Client: Which surface does this antibody Fv cover on its target, a bacterial C_GCAxxG_C_C family protein?

Target: MESKIREAVDKKISGKYNCAQAVACSYADVVQSDEDALYNAAAAFGAGMGCMEGTCGAIVGAGIVLGLKYKDKARAMKALKQVLLAFKQRNGCTICKQLKGLETKKVVRECNDCVADAAEFLENVLTAE

Starting design: VH: DVQLQESGPSLVKPSQTLSLTCSVTGDSITSNSWSWIRKFPGNRLEYMGFVGRYGYTYYNPSLKSRISITRDTSKNQYYLDLNSVTTEDTATYYCANNQLEYWGQGTLVTVSA VL: DIVLTQSPATLSVTPGNSVSLSCRASQSIFQNLHWYQQKSHESPRLLIKYADALESGIPSRFSGSGSGTDFTLSINSVETEDFGMYFCQQSLEYPYTFGGGTKLEIK

Co-folded model of the target and the binder:
């Protein structure tokens, strides 16, 4: 599979995609889905579900890709758990407000890097199969 | 404690390249993304762009063809190059981390014949 | 680009009184709004991040509120050291943008 990590980061930086959309839309060809459908499906999950209390949108975007790729809830959930645990191992947390440093007073991981990380871990899971 | 300091010329002639250096201490430049911001006379602030920890960059479309932001990890420095300047580029230039939490002291650059 | 409109442009206050500064975004930015203070010949100083989170080392008389398009910075019992410029900044999308500023001055 051709890597989509740079494409995902470029989408986020463009200002036209939130973190969830940036990850999900970059894998439209991989899951054989319409990009507009992925864009709308992921739209609500940016900025920690709009309030920073939710899971990082980039991880949610990875979950949308895995769901559409596997079309099997047990496989998709197992695969997303691997992505989330790898993300947590690298960054120490997965919740938007924690990543932004609202609880620690120092930014843990900026959004562009979170998109790159989630895309990397998504690809690791996809290519391991 | 992270500290940033701008350095470079205070006067640049029209059509030349404005080149500035930001020296970062207290953190490795590879552990964050780093930005340039400028403040025009009249208190208008403009975000110019950044260089990321993985080497990706963003440039404000208003400056896209004239701006380059680079870094030298061995010196723990990053740089602004702004080509083909005019008097409208006269401003105080700041370096900062991309979250805009830590700012340098700023350096006034005047573009004048 | 997301436009941030600050009001008033100038606010005169007697020390000891409380004030509120307004920032309005041209579209919803959720809570991706930050407040800075800048005194003469100094760099911007971050006061509030993500609409309402007080930055470390900032006095508790400063507070922020709002979400969506309307945001407020409040200063309870203004002190003489608080006079200067105040800017809002959005971080929802690039390019990041700043408001035009509010000058807080002694009455």
């Amino acid at each position: 599979m051709e890597s989509k990590i740079r494409e995902a980061v470029d989408k986020k930086i463009s200002g036209k995609y939130n973190c969830a959309q940036a990850v999900a839309c970059s894998y439209a060809d991989v899951v054989q889905s319409d990009e507009d459908a992925l864009y709308n499906a992921a739209a609500a999950f940016g900025a920690g579900m709009g309030c920073m209390e939710g899971t990082c949108g980039a991880i949610v975007g990875a979950g949308i890709v895995l769901g559409l790729k596997y079309k099997d809830k047990a496989r998709a959930m197992k695969a997303l758990k691997q992505v989330l645990l790898a993300f947590k191992q690298r960054n120490g947390c997965t919740i938007c407000k924690q990543l932004k440093g609202l609880e620690t007073k120092k930014v843990v991981r900026e959004c562009n890097d979170c998109v790159a990380d989630a895309a990397e871990f998504l690809e690791n899971v996809l290519t391991a199969e | 404690d992270v500290q940033l300091q701008e350095s470079g010329p205070s006067l640049v002639k029209p059509s030349q390249t404005l080149s500035l250096t930001c020296s970062v201490t207290g953190d490795s430049i590879t552990s964050n993304s780093w930005s340039w911001i400028r403040k025009f006379p009249g208190n208008r602030l403009e975000y110019m762009g950044f260089v990321g920890r993985y080497g990706y960059t963003y440039y404000n479309p208003s400056l896209k063809s004239r701006i380059s932001i680079t870094r030298d990890t061995s010196k723990n420095q990053y740089y602004l190059d702004l080509n083909s300047v005019t008097t409208e580029d006269t401003a105080t230039y700041y370096c900062a981390n991309n979250q805009l939490e830590y700012w340098g002291q700023g350096t006034l650059v005047t573009v004048s014949a | 680009d997301i436009v941030l409109t600050q009001s008033p442009a100038t606010l005169s206050v007697t020390p000891g009184n409380s004030v509120s500064l307004s920032c309005r975004a041209s579209q919803s930015i959720f809570q991706n709004l930050h407040w800075y203070q800048q005194k003469s010949h100094e760099s911007p100083r971050l006061l509030i991040k993500y609409a309402d989170a007080l930055e470390s080392g900032i006095p508790s008389r400063f507070s922020g509120s709002g979400s969506g398009t309307d945001f407020t910075l409040s200063i309870n019992s203004v002190e003489t050291e608080d006079f200067g410029m105040y800017f809002c900044q959005q971080s929802l999308e690039y390019p990041y943008t700043f408001g035009g500023g509010t000058k807080l001055e002694i009455k």

Consultant: The heavy chain covers helices around Ile13 and Asp113, and the light chain covers loops around Met52 and Leu102. Antibody residues carry H: or L:, target residues have no prefix, and each chain is numbered sequentially. All structures and binding effects here are computed, not measured.

Client: H:Tyr56 in CDR-H2 packs against Arg6, Val9, Ile13 and Asn112 and hydrogen-bonds to Asp113. Would H:Tyr56His hurt the binder's grip?

Consultant: Yes, it is predicted to weaken binding. No reliable pose emerges, but the smaller, more polar ring probably cannot bridge those helices.

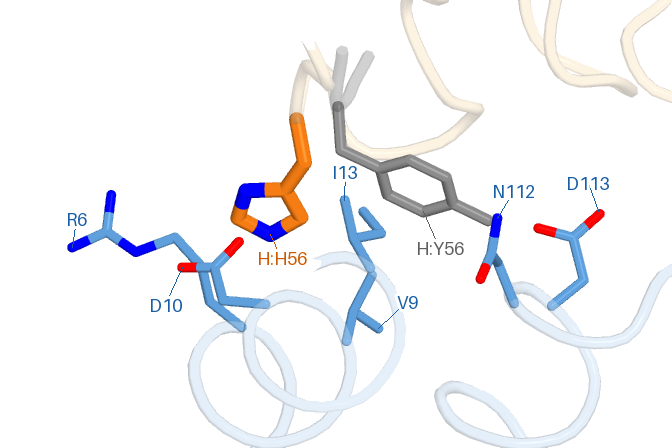
H:Tyr56His near Arg6, Val9, Ile13 and Asp113, with the old side chain gray, the new one orange and target residues blue. Each close-up shows one of several predicted models, with close polar atoms joined by dashes; the text follows the consensus of the predictions, so the two can differ.

Client: Framework residue L:Lys49 touches Leu102 and hydrogen-bonds to the Gly101 backbone, while L:Tyr50 in CDR-L2 rests on Met52, Lys100 and Leu102. Suppose L:Lys49Arg and L:Tyr50Asp are present. Is the binder poorer?

Consultant: Yes, predicted to be poorer, with its placement uncertain. Aspartate may suit that greasy patch badly, though either mutation could be responsible.

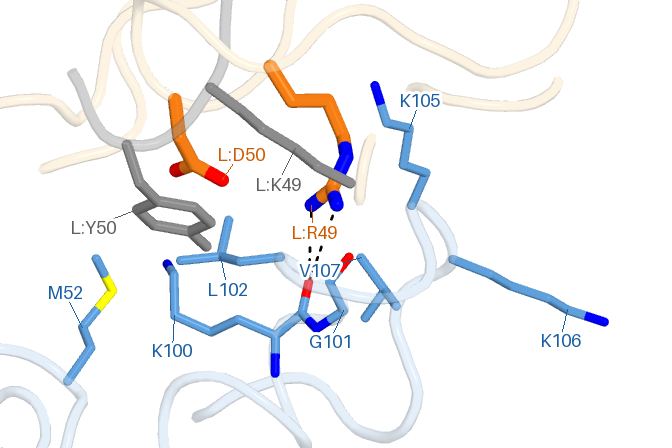
L:Lys49Arg and L:Tyr50Asp near Met52, Lys100, Gly101 and Leu102.

Client: H:Arg53 in CDR-H2 forms a salt bridge with Asp113, close to the like-charged Arg109. Does H:Arg53Gln, with L:Tyr50Gln on that same loop patch, keep, gain or lose binding?

Consultant: It is expected to lose binding. There is no dependable pose to inspect, and losing the charge, the ring or both could explain it.

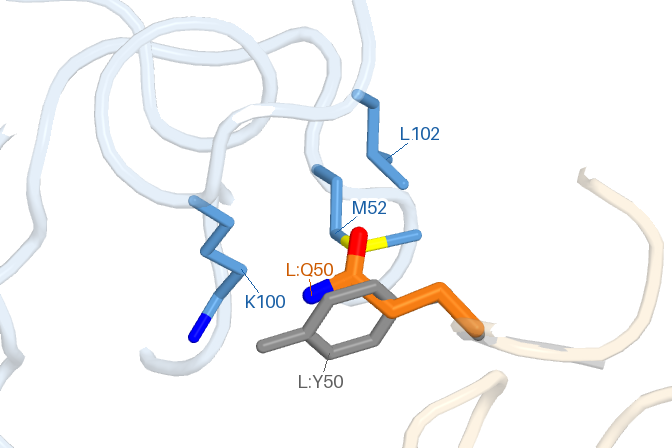
L:Tyr50Gln laid onto the earlier design's pose, near Met52, Lys100 and Leu102.

Client: L:Asn32 in CDR-L1 has no steady target contact. Is L:Asn32Leu a stronger binder?

Consultant: Yes, predicted to be far stronger, and it becomes the parent, the design that further steps build on. Leucine packs against Met52 and Leu102, probably completing a hydrophobic cluster. The pose also shifts: L:Phe30 meets Cys51 and Met52, L:Lys49 leaves Leu102, and L:Tyr50 trades packing on Met52 and Lys100 for a hydrogen bond to the Lys100 backbone.

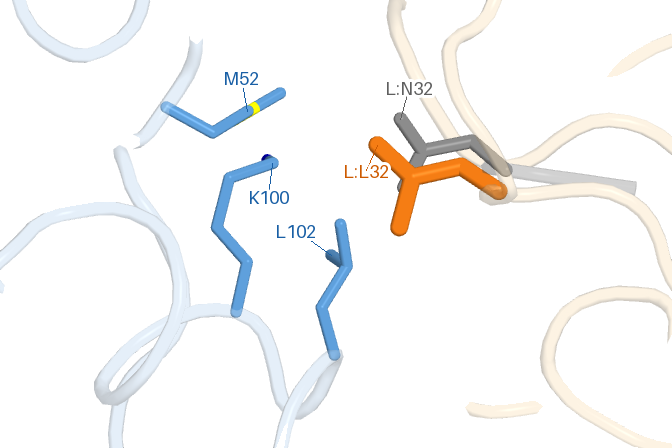
L:Asn32Leu near Met52, Lys100 and Leu102, with the old binder laid onto the new pose.

Client: In this parent, H:Tyr54 in CDR-H2 hydrogen-bonds to Arg109 and packs on Ala116. Would H:Tyr54Arg loosen the grip?

Consultant: No, predicted binding holds steady, so tyrosine stays. Arginine still reaches Ala116 and forms salt bridges with Asp117 and Glu120. Losing the Arg109 bond and approaching positive Arg90 may cancel that gain.

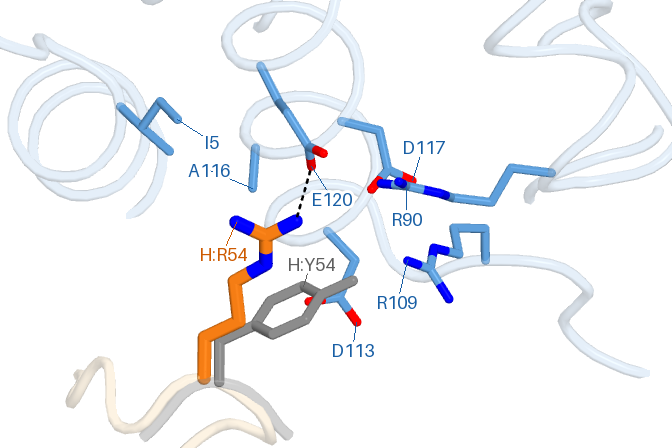
H:Tyr54Arg near Arg90, Arg109, Ala116, Asp117 and Glu120.

Client: Suppose H:Arg53Asn alone replaces the arginine paired with Asp113. Is the binder poorer?

Consultant: Yes, far poorer in the prediction, with no convincing pose. Short, neutral asparagine cannot form that salt bridge, which seems to outweigh any repulsion from Arg109.

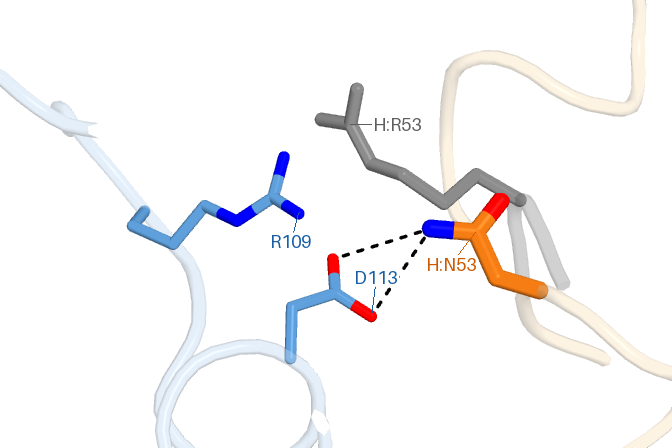
H:Arg53Asn near Arg109 and Asp113.

Client: H:Ser33 in CDR-H1 hydrogen-bonds to Glu110, and L:Phe30 in CDR-L1 lies against Gly50, Cys51 and Met52. With H:Ser33Gly and L:Phe30Tyr, is binding kept, gained or lost?

Consultant: Gained, by prediction, making this the parent. Glycine only grazes Glu110, while tyrosine keeps Met52 and hydrogen-bonds to the Gly50 backbone. H:Arg53 now packs on Arg109, H:Asn98 packs on Glu110, and H:Tyr54 bonds to Asp117. Glycine may let the heavy chain settle closer, but the two effects cannot be separated.

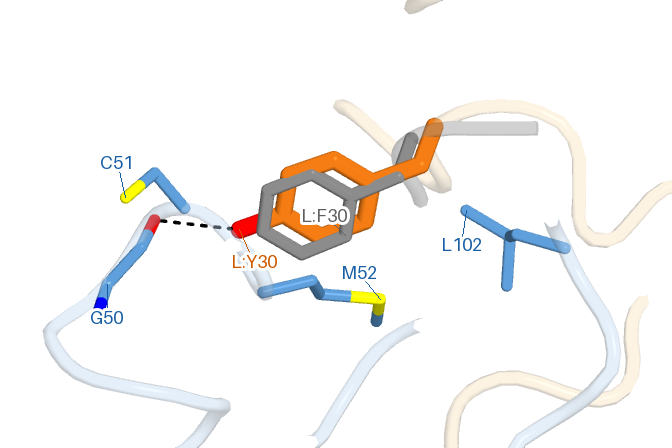
L:Phe30Tyr near Gly50, Cys51 and Met52.

Client: H:Asn32 in CDR-H1 just brushes Glu110. Is H:Asn32Gly stronger?

Consultant: No, it is modelled to bind about as well, and the parent stays. Glycine makes no lasting contact, so that faint touch probably matters little.

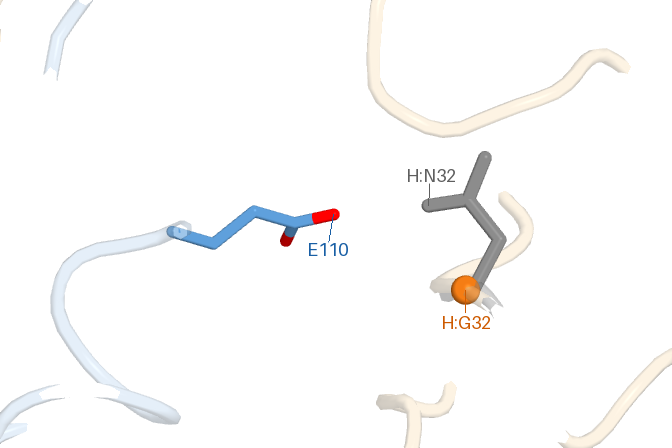
H:Asn32Gly near Glu110.

Client: H:Tyr54 now hydrogen-bonds to Arg109 and Asp117 and packs on Asp113 and Ala116. Would H:Tyr54Asn hurt?

Consultant: Yes, weaker binding is predicted. Asparagine, probably too short, loses those bonds and only skims Asp113 and Ala116. H:Arg53 also slips off Arg109, and a new backbone hydrogen bond from L:Tyr50 to Lys105 does not make up the difference.

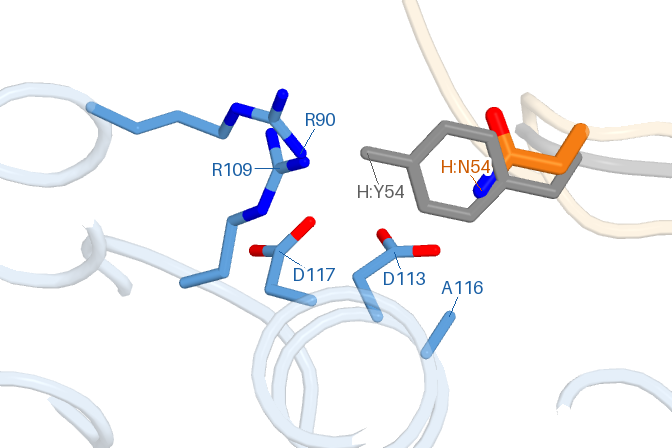
H:Tyr54Asn near Arg109, Asp113, Ala116 and Asp117.

Client: L:Ile29 in CDR-L1 has no regular contact with the target. Suppose it becomes L:Ile29Val. Is the binder poorer?

Consultant: No, it is expected to be about as good, so isoleucine remains. Valine makes no steady contact either, and the similar side chain presumably preserves the loop.

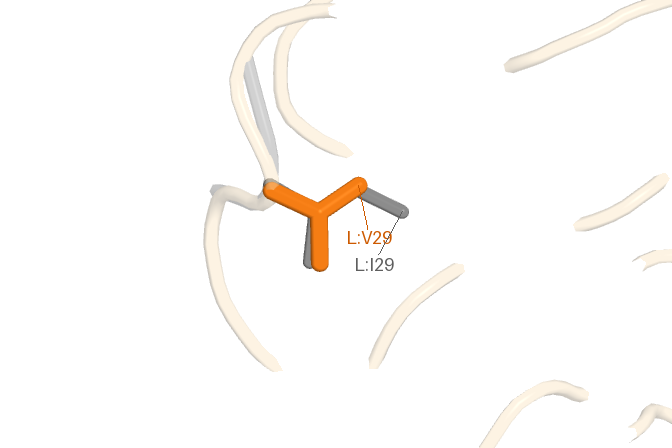
L:Ile29Val, with no target residue close enough to be drawn.

Client: L:Tyr30 bonds to the Gly50 backbone and packs on Met52, while L:Tyr94 in CDR-L3 now hardly touches Glu110 and Asn112. Do L:Tyr30Phe and L:Tyr94Glu together keep, gain or lose binding?

Consultant: They are predicted to gain it, and both carry forward. Glutamate forms a salt bridge with Lys12 and a hydrogen bond with Asn112. The restored phenylalanine packs on Cys51 and Met52, while H:Phe50 loses Ile13. The new charge pair is a plausible cause, though neither mutation is isolated.

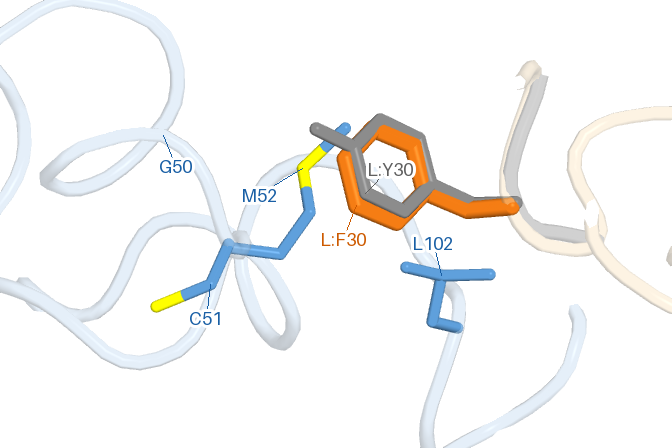
L:Tyr30Phe near Gly50, Cys51 and Met52.

Client: H:Tyr54 still spans Arg109, Asp113, Ala116 and Asp117. Is H:Tyr54His stronger?

Consultant: No, it is predicted to be far weaker. Histidine only brushes Arg6, Asp113 and Ala116, although H:Tyr56 picks up Ile13, Asn112 and Asp113. Since long arginine is tolerated in an earlier parent and short asparagine fares worse than tyrosine, reach seems more important than having a ring.

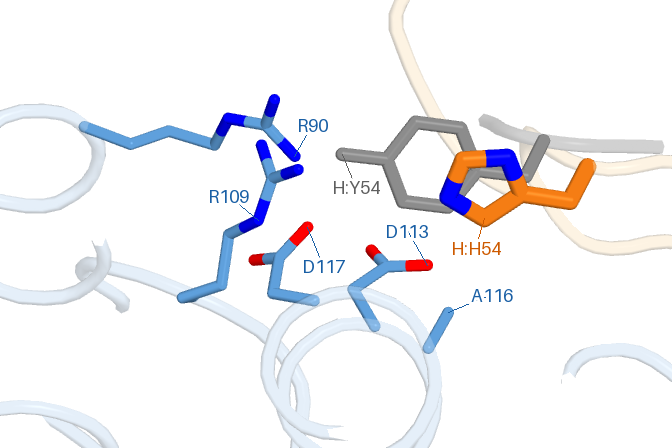
H:Tyr54His near Arg109, Asp113, Ala116 and Asp117.

Client: L:Gln31 in CDR-L1 grazes Leu102 and Lys105. L:Tyr50 bonds to the backbone of Lys100 and Val107 and packs on Gly101, Leu102 and Lys105. Would L:Gln31Met with L:Tyr50Asp hurt?

Consultant: Yes, predicted binding drops sharply. Methionine finds no steady partner, and aspartate keeps only Leu102. H:Tyr56 leaves Arg6 and gains Ile13, Asn112 and the Asp113 backbone. Losing tyrosine's fit along the loop is the likelier cause, but methionine may contribute.

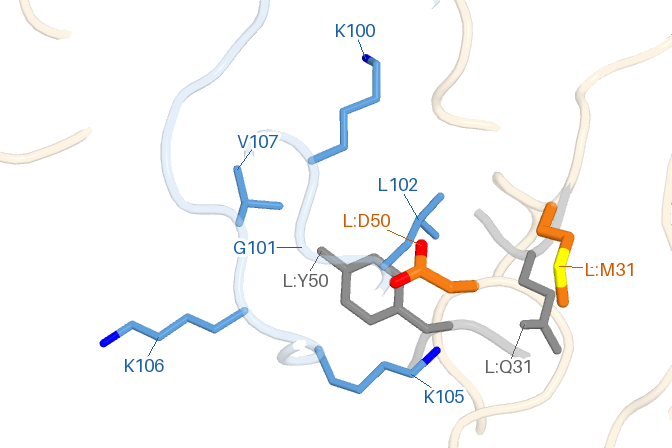
L:Gln31Met and L:Tyr50Asp near Lys100, Leu102, Lys105 and Val107.

Client: H:Tyr54 holds Arg109 and Asp117, and H:Tyr56 rests on Arg6 and Val9. Suppose H:Tyr54Pro and H:Tyr56Lys replace them. Is the binder poorer?

Consultant: Yes, predicted to be much poorer, without a trustworthy pose. Proline lacks reach and may distort CDR-H2, while lysine could be repelled by Arg6.

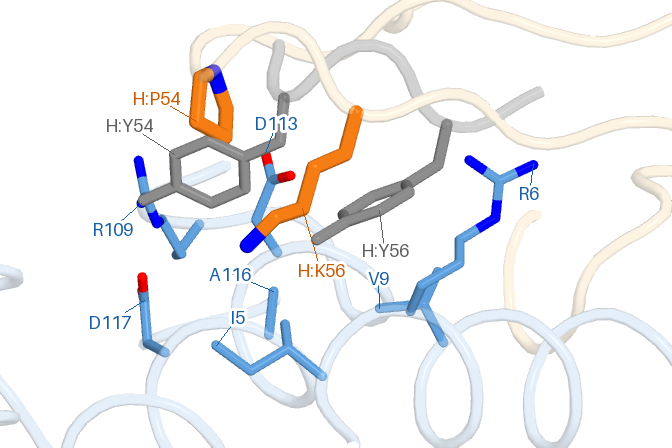
H:Tyr54Pro and H:Tyr56Lys near Arg6, Val9, Arg109 and Asp117.

Client: H:Arg53 packs on Arg109 and pairs with Asp113, and L:Ala53 in CDR-L2 touches Lys105. Do H:Arg53Met and L:Ala53Leu keep, gain or lose binding?

Consultant: A large loss is predicted, and the pose is unresolved. Methionine offers length without charge, which fits a need for the salt bridge, but leucine might also crowd Lys105.

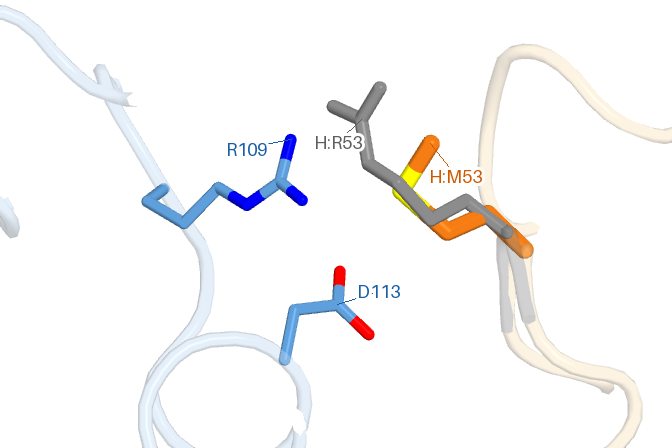
H:Arg53Met near Arg109 and Asp113.

Client: Which design is best overall?

Consultant: The current parent, carrying H:Ser33Gly, L:Asn32Leu and L:Tyr94Glu. It is predicted to bind far better than the start, with moderate confidence in its interface.

Final design: VH: DVQLQESGPSLVKPSQTLSLTCSVTGDSITSNGWSWIRKFPGNRLEYMGFVGRYGYTYYNPSLKSRISITRDTSKNQYYLDLNSVTTEDTATYYCANNQLEYWGQGTLVTVSA VL: DIVLTQSPATLSVTPGNSVSLSCRASQSIFQLLHWYQQKSHESPRLLIKYADALESGIPSRFSGSGSGTDFTLSINSVETEDFGMYFCQQSLEEPYTFGGGTKLEIK

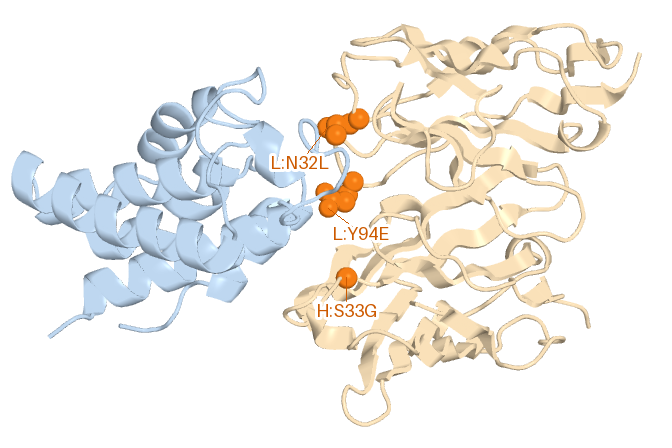
The final complex, with the target pale blue, the binder pale orange and side chains that differ from the start as orange spheres.

Client: What does this target want from a binder?

Consultant: On the loops, the predictions favor hydrophobic packing around Met52 and Leu102, most clearly from L:Leu32, with an aromatic neighbor such as L:Phe30. L:Tyr50 adds backbone hydrogen bonds, L:Asp52 pairs with Lys105, and polar H:Asn98 and H:Gln99 bond to Glu110.

On the helices, they favor positive H:Arg53 against Asp113, a long hydrogen-bonding side chain such as H:Tyr54 reaching Asp117, and a large ring such as H:Tyr56 over Arg6 and Val9. Acidic L:Glu94 facing Lys12 also looks useful, though it appears only in a paired step.

Avoid neutralizing H:Arg53, shortening H:Tyr54 or H:Tyr56, and probably swapping L:Tyr50 for a smaller polar residue.